Nanobody Substitutions at the Edge of a Heavy-Metal-Associated Domain

The surface covered by the binder ran along a helix, around a short loop and down the neighboring beta strand, with a few nearby residues at its margin. It belonged to the target, a heavy-metal-associated domain-containing protein from a Planctomycetota bacterium.

Target sequence: MSTYRIRNLNAGTPDSQRQRLKEKLLQIPSIQKVAILAHRREVRLTVIGMEPNPKMVKAVCDELGFMLEKRVTKRL

The binder was a nanobody of 125 residues, and its starting version could not be placed on the target with confidence.

Starting sequence: QVQLVESGGGSVQAGGSLRLSCAASGQISSIYFLGWFRQAPGKEREGVAALRVSDGSTYYADSVKGRFTVSLDNAKNTVYLQMNSLKPEDTALYYCAAFVLRRDSEDTASSIVYWGQGTQVTVSA

The predicted pose of the binder on its target:
Amino acid sequence: MSTYRIRNLNAGTPDSQRQRLKEKLLQIPSIQKVAILAHRREVRLTVIGMEPNPKMVKAVCDELGFMLEKRVTKRL
Amino acid sequence: QVQLVESGGGSVQAGGSLRLSCAASGQISSIYFLGWFRQAPGKEREGVAALRVSDGSTYYADSVKGRFTVSLDNAKNTVYLQMNSLKPEDTALYYCAAFVLRRDSEDTASSIVYWGQGTQVTVSA
């Protein structure tokens, strides 16, 4: 599971914009699940088999106007 | 509900070729990716090749790029994996997988993944 922070993601982000983000991210190969945690400014990706290219994740965010930050390091 | 049936596995010497087939049936109109995964003993299952159904775009693991080709016959609802220049490291159980979009509402979207039973590929040195 990979977690990314998005600077301009928050509780006020419209549902339609959140849906578009989830749908576009699911079209990256090997992503099985996308969870948006708006209060934490996070998106969490569950992957199968092939690690997603971070540049593809950034490209989706850029297309939709989201400001992707560095991947969150492992907790613990 | 999607059913997947693989065929075409077998034993071959290094440098040889095999063609795997996976016939899909059931509610196949909802599939957005079809792909091939493999698992060698003691290893995690890994993605090998995938095809996006909407536009035919293909994706390959670096370890197979240039050697393997994934393709789809829409009329037969069958995805193929052409494996050329096979290496002993390609020895694994190969699975067909179908990805169906599932919306979990609220803040989550996910895929339901349907798996075939797998077909063995063995490559001798």

All structures were modelled, and each effect on binding came from a calculation rather than an experiment. Residues are numbered sequentially along each chain, not by an antibody scheme. Every substitution was made in the binder, and each variant was built from and compared with the best design so far.

1. Changing S to Y at position 110, in CDR3, had essentially no predicted effect. The binding mode was uncertain with either residue, so no contact could be assigned to the larger aromatic ring. The starting design was retained.

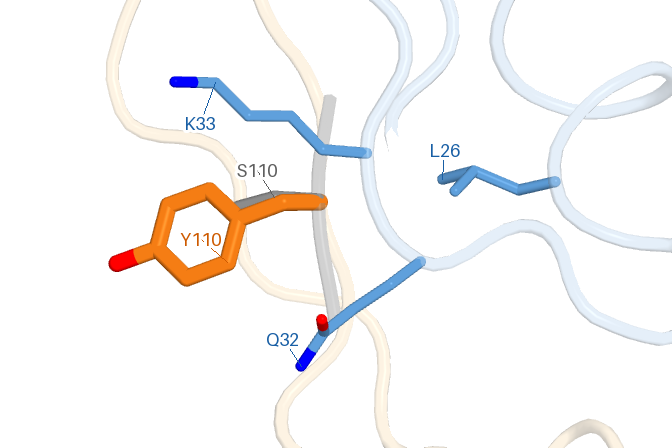
S to Y at position 110 near target L26, Q32 and K33, with the old side chain gray, the new one orange and target residues blue. Throughout, dashed lines are the polar contacts of just the one model drawn; the discussion ignores those that don't recur across predictions.

2. The pair F to L at position 99 and T to D at position 108, both in CDR3, scored below the starting design. The model again found no reliable placement, leaving no contacts to explain the decline. Neither substitution was kept.

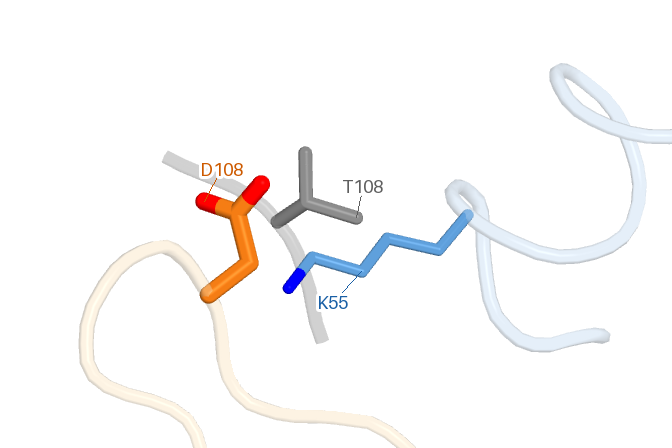
T to D at position 108 near target K55, with the old binder laid onto the new pose.

3. Substituting F to R at position 99 was predicted to boost binding greatly. A defined complex emerged, in which R99 hydrogen-bonded to the backbone of target P29 and I31. Arginine can donate hydrogen bonds to several carbonyl oxygens at once, whereas a phenyl ring can donate none, and this probably anchored the binder on the target loop. This variant became the best design so far.

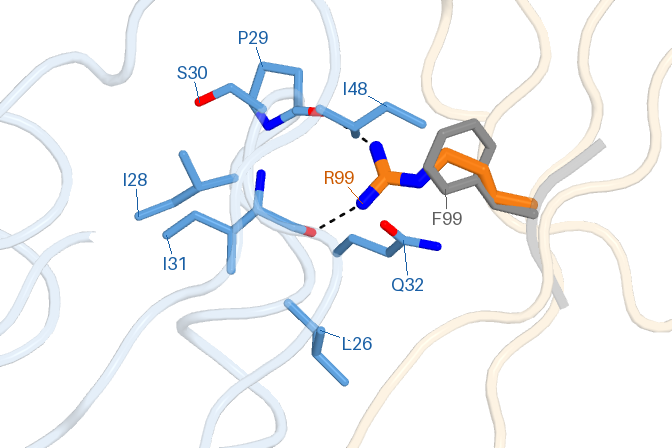
F to R at position 99 beside target L26, the loop from I28 to I31, Q32 and I48.

4. For R to P at position 103 together with S to R at position 110, both in CDR3, the predicted effect was negative. Neither residue at 103 made a lasting contact. R110 rested against target K33 as serine had, but brought two positive charges together. That repulsion, or stiffening of the loop by proline, may have outweighed a new hydrogen bond from the binder's S105 backbone to target K22. The pair was dropped.

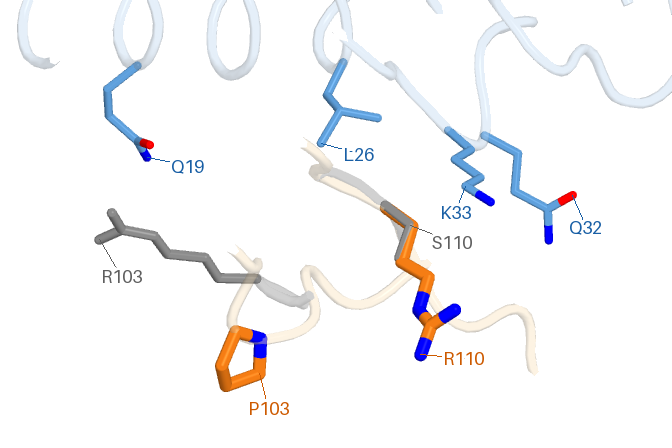
S to R at position 110 and R to P at position 103, with target Q19, L26, Q32 and K33.

5. The calculation strongly disfavored Y to K at position 32, in CDR1. The tyrosine had lain against target Q27 and hydrogen-bonded to the backbone of target L26. With lysine, the model no longer settled on a binding mode. A flexible, charged chain was probably a poor replacement for the ring beside this lysine-rich helix, and tyrosine stayed.

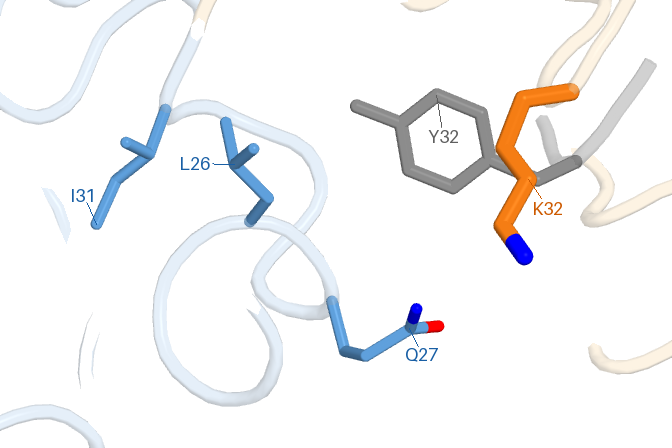
Y to K at position 32 near target L26, Q27 and I31.

6. Combining R to N at position 52, in CDR2, with E to Y at position 106, in CDR3, was predicted to weaken binding severely. R52 had hydrogen-bonded to both the side chain and backbone of target Q27. E106 had bonded through its backbone to target K22, although it sat near the similarly charged target D15. The variant's placement became unreliable, and it was discarded. Asparagine may have been too short to reach Q27, but the two effects could not be separated.

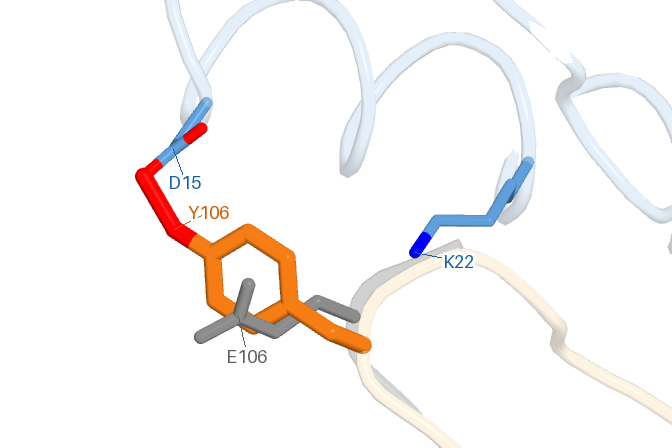
E to Y at position 106 near target D15 and K22.

7. With R to W at position 99, the variant scored far below the best design so far. The bonds to the backbone of target P29 and I31 disappeared along with any dependable placement. Tryptophan is large but has only a single side-chain donor, which suggested that this site needed arginine's reach and hydrogen bonding more than bulk. Arginine was retained.

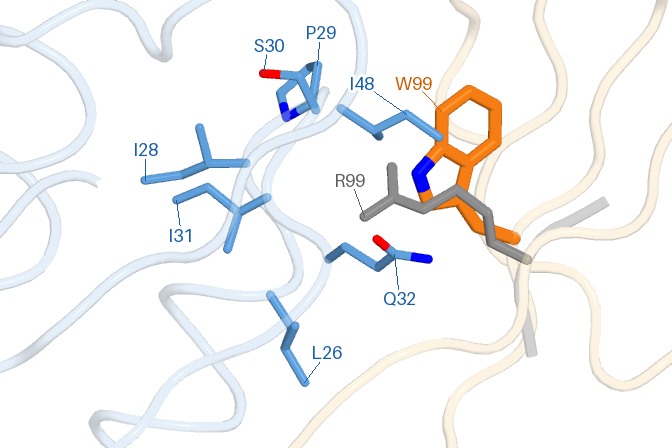
R to W at position 99 beside target L26, I28 through Q32, and I48.

8. The predicted effect of S to P at position 110 was strongly negative. Serine had touched target K33, whereas the proline variant gave no trustworthy complex. Proline restricts the backbone and lacks an amide hydrogen, so it may have distorted the stretch of CDR3 that paired with the target strand. It was not adopted.

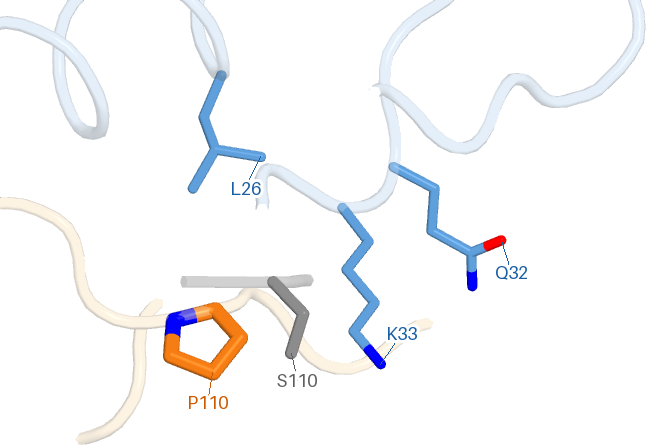
S to P at position 110 near target L26, Q32 and K33, with the variant laid onto the earlier design's pose.

9. Exchanging A to L at position 109, in CDR3, was predicted to strengthen binding substantially. Both residues formed a main-chain hydrogen bond with target V34, but alanine's side chain reached only target K22, while leucine's also met E23 and L26. The larger nonpolar group probably filled space against the helix. Binder T108 gained contact with target A35, although binder Y32 lost its bond to the target L26 backbone. Leucine was carried forward.

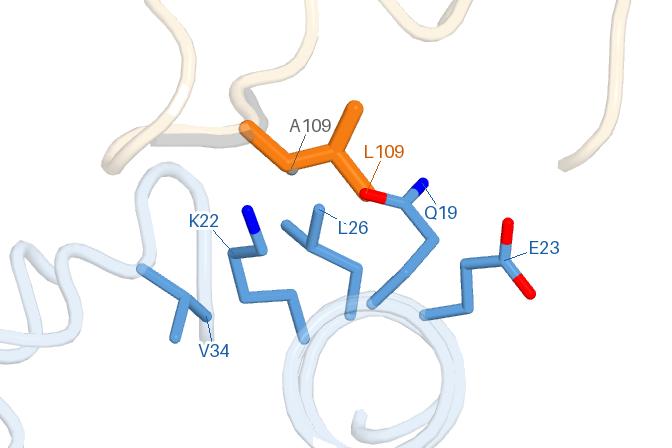
A to L at position 109 among target Q19, K22, E23, L26 and V34.

10. Together, Y to F at position 32 and S to I at position 57, in CDR2, were heavily disfavored by the calculation. F32 pressed against target L26, which tyrosine had only grazed in this design, and neither residue at 57 held a contact. Binder R52 lost its bond to the target Q27 backbone, while binder R99 gained one to that of L26 and binder V113 met target Q32. These mixed shifts did not clearly explain so large a drop, and both substitutions were abandoned.

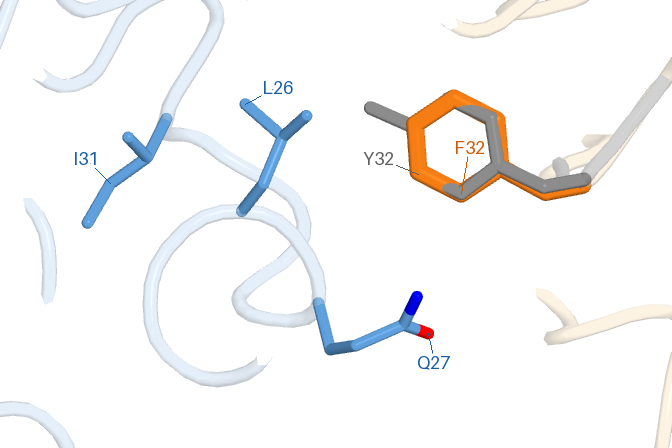
Y to F at position 32 near target L26, Q27 and I31.

11. On its own, S to A at position 111, in CDR3, was predicted to diminish binding sharply. Alanine kept the main-chain pairing with target Q32 and touched that residue, but lost the additional bond from the serine hydroxyl to its backbone. That loss may have mattered here, even though binder Y32 regained its bond to target L26 and binder R99 settled against target P29. The variant was set aside.

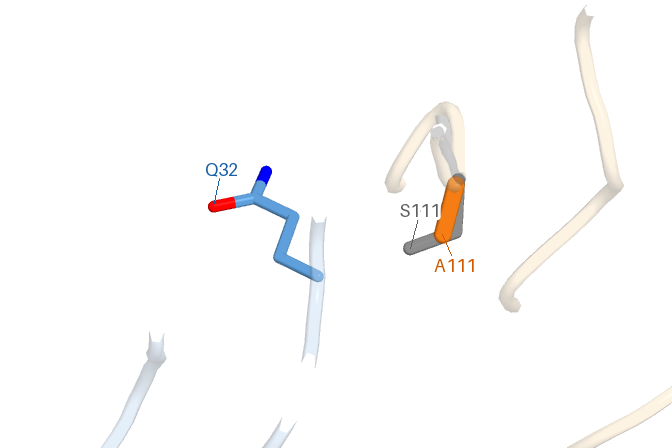
S to A at position 111 beside target Q32.

12. When F to T at position 33, in CDR1, accompanied S to A at position 111, the variant scored above the best design so far. F33 had contacted target Q27 and P29, whereas T33 touched only Q27, and A111 again kept its main-chain pairing. Binder Y32 now bonded to the target E23 backbone, and framework residues F37 and E44 reached target P29 and G49. Binder R52 and R99 lost bonds to the backbone of target Q27 and P29, respectively, and binder T108 left target K33. Since A111 alone had been unfavorable, the gain pointed to threonine, whose smaller size perhaps let the binder reseat. Both substitutions were kept.

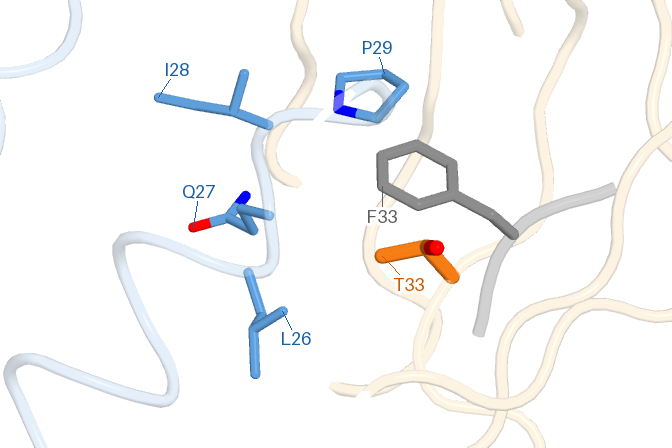
F to T at position 33 beside target L26, Q27, I28 and P29.

13. Reverting L to A at position 109 was predicted to weaken binding. The main-chain bond with target V34 and the contact with K22 survived, but contact with E23 and L26 did not. New hydrogen bonds from binder E44 and E106 to target M50 and Q19 apparently failed to compensate. This supported the value of nonpolar bulk against the helix, and leucine remained.

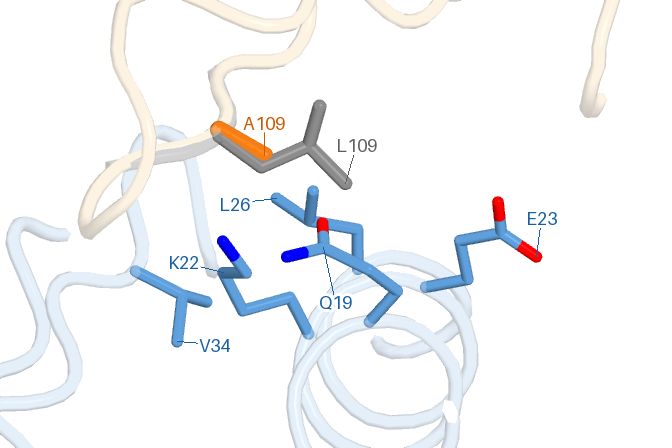
L to A at position 109 among target Q19, K22, E23, L26 and V34.

14. A variant carrying Y to K at position 32 and D to F at position 104, in CDR3, scored far below the best design so far. Lysine gave up tyrosine's bond to the target E23 backbone and its contacts with L26 and Q27. F104 merely brushed target K33, with which aspartate had formed a salt bridge. Binder T33 and S57 also disengaged from target Q27. The lysine had been damaging alone in variant 5, so the cost of losing the salt bridge stayed uncertain. The pair was rejected.

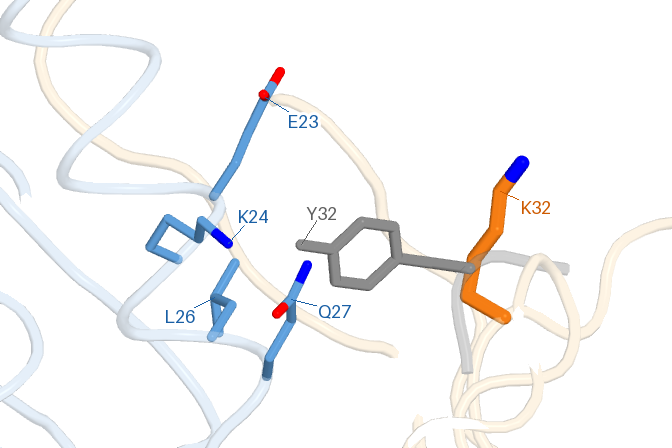
Y to K at position 32 near target E23, K24, L26 and Q27.

15. The calculation was largely indifferent to Y to W at position 59, in CDR2. Either ring covered target I28, P29 and M56, suggesting that tyrosine already served this nonpolar patch adequately. Binder E44 gained a bond to the target M50 backbone, while binder T33 lost touch with target Q27. Tyrosine was left in place.

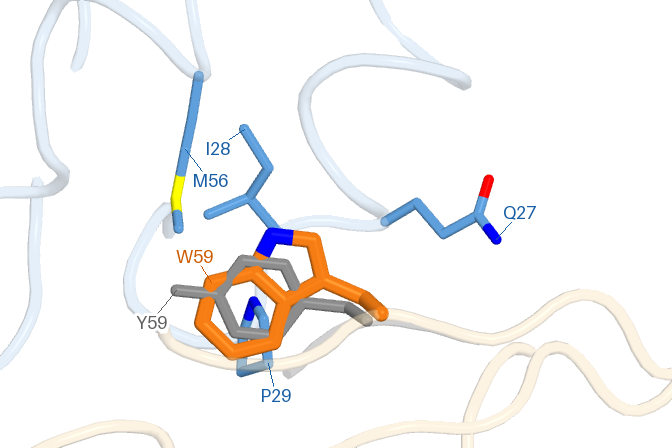
Y to W at position 59 beside target Q27, I28, P29 and M56.

16. Pairing Y to R at position 32 with D to E at position 104 had a large negative predicted effect. E104 preserved the salt bridge and lay against target K33. R32, however, made no persistent contact, and binder T33 and S57 again lost hold of target Q27. Removal of the tyrosine was therefore the likelier cause, though it was not isolated here. Neither substitution went forward.

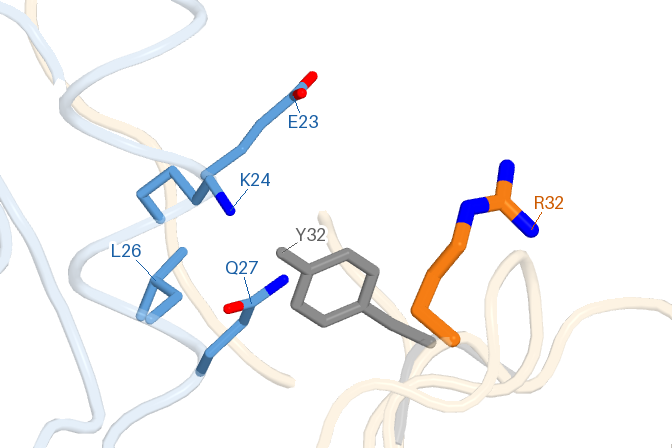
Y to R at position 32 near target E23, K24, L26 and Q27.

17. With D to E at position 107 and A to S at position 111, both in CDR3, the variant scored about level with the best design so far. E107 paired with the target I36 backbone and touched L37, just as aspartate had. S111 restored the hydroxyl bond to the target Q32 backbone, and binder R99 gained a bond to that of I28. In light of variant 11, the value of the hydroxyl seemed to depend on the surrounding sequence. The design was left unchanged.

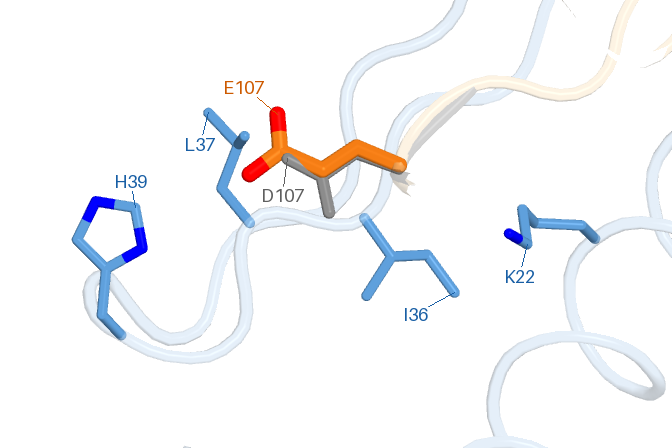
D to E at position 107 near target K22, I36, L37 and H39.

18. Replacing Y to L at position 32 was predicted to diminish binding greatly. Leucine still touched target L26 but lost Q27 and the bond to the E23 backbone. Binder T33, F37 and E44 also lost their contacts with target Q27, P29 and G49. Nonpolar character alone seemed insufficient, and tyrosine's ring and hydroxyl may together have helped seat the whole binder. Leucine was not kept.

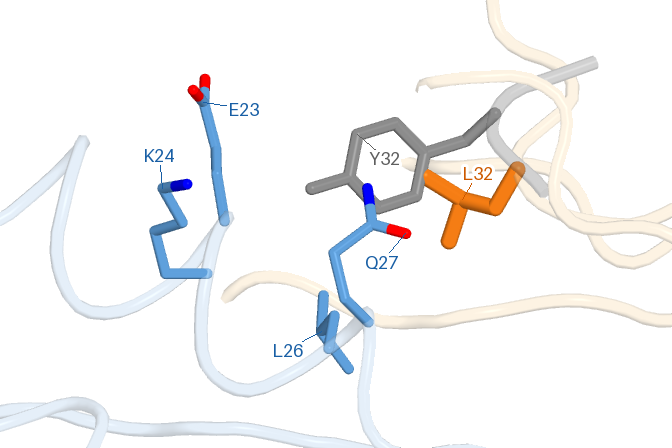
Y to L at position 32 near target E23, K24, L26 and Q27.

The best design overall was variant 12, which carried F to T at position 33, F to R at position 99, A to L at position 109 and S to A at position 111. It scored far above the start, and its interface was predicted with confidence.

Final sequence: QVQLVESGGGSVQAGGSLRLSCAASGQISSIYTLGWFRQAPGKEREGVAALRVSDGSTYYADSVKGRFTVSLDNAKNTVYLQMNSLKPEDTALYYCAARVLRRDSEDTLSAIVYWGQGTQVTVSA

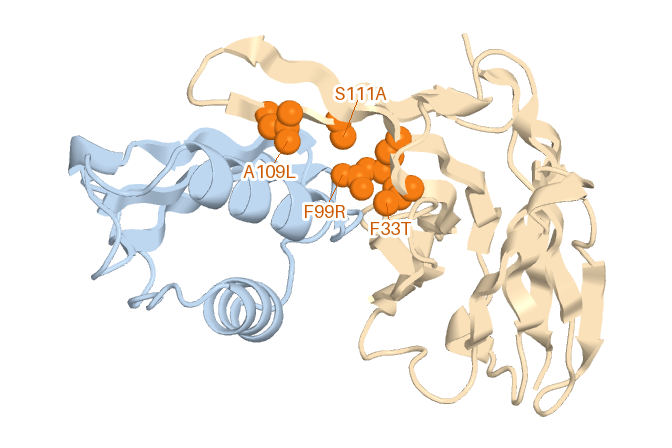
The final complex, with the target pale blue, the binder pale orange and side chains that differ from the start as orange spheres.

Against this target, the predictions favored an arginine at binder position 99 to bond with the backbone around the target loop, a leucine at 109 to fill space against the helix, and a tyrosine at 32 beside target E23, L26 and Q27. CDR3 residues 107, 109 and 111 paired through their backbones with target I36, V34 and Q32. Threonine was preferred to phenylalanine at 33 when 111 was alanine, and either tyrosine or tryptophan suited 59. An acidic residue at 104 complemented target K33 and binder R52 bonded to target Q27, although neither position was tested alone. The calculations argued against aromatic rings at 99, alanine at 109, proline at 110 and every tested replacement of Y32, and less certainly against a positive charge next to target K33.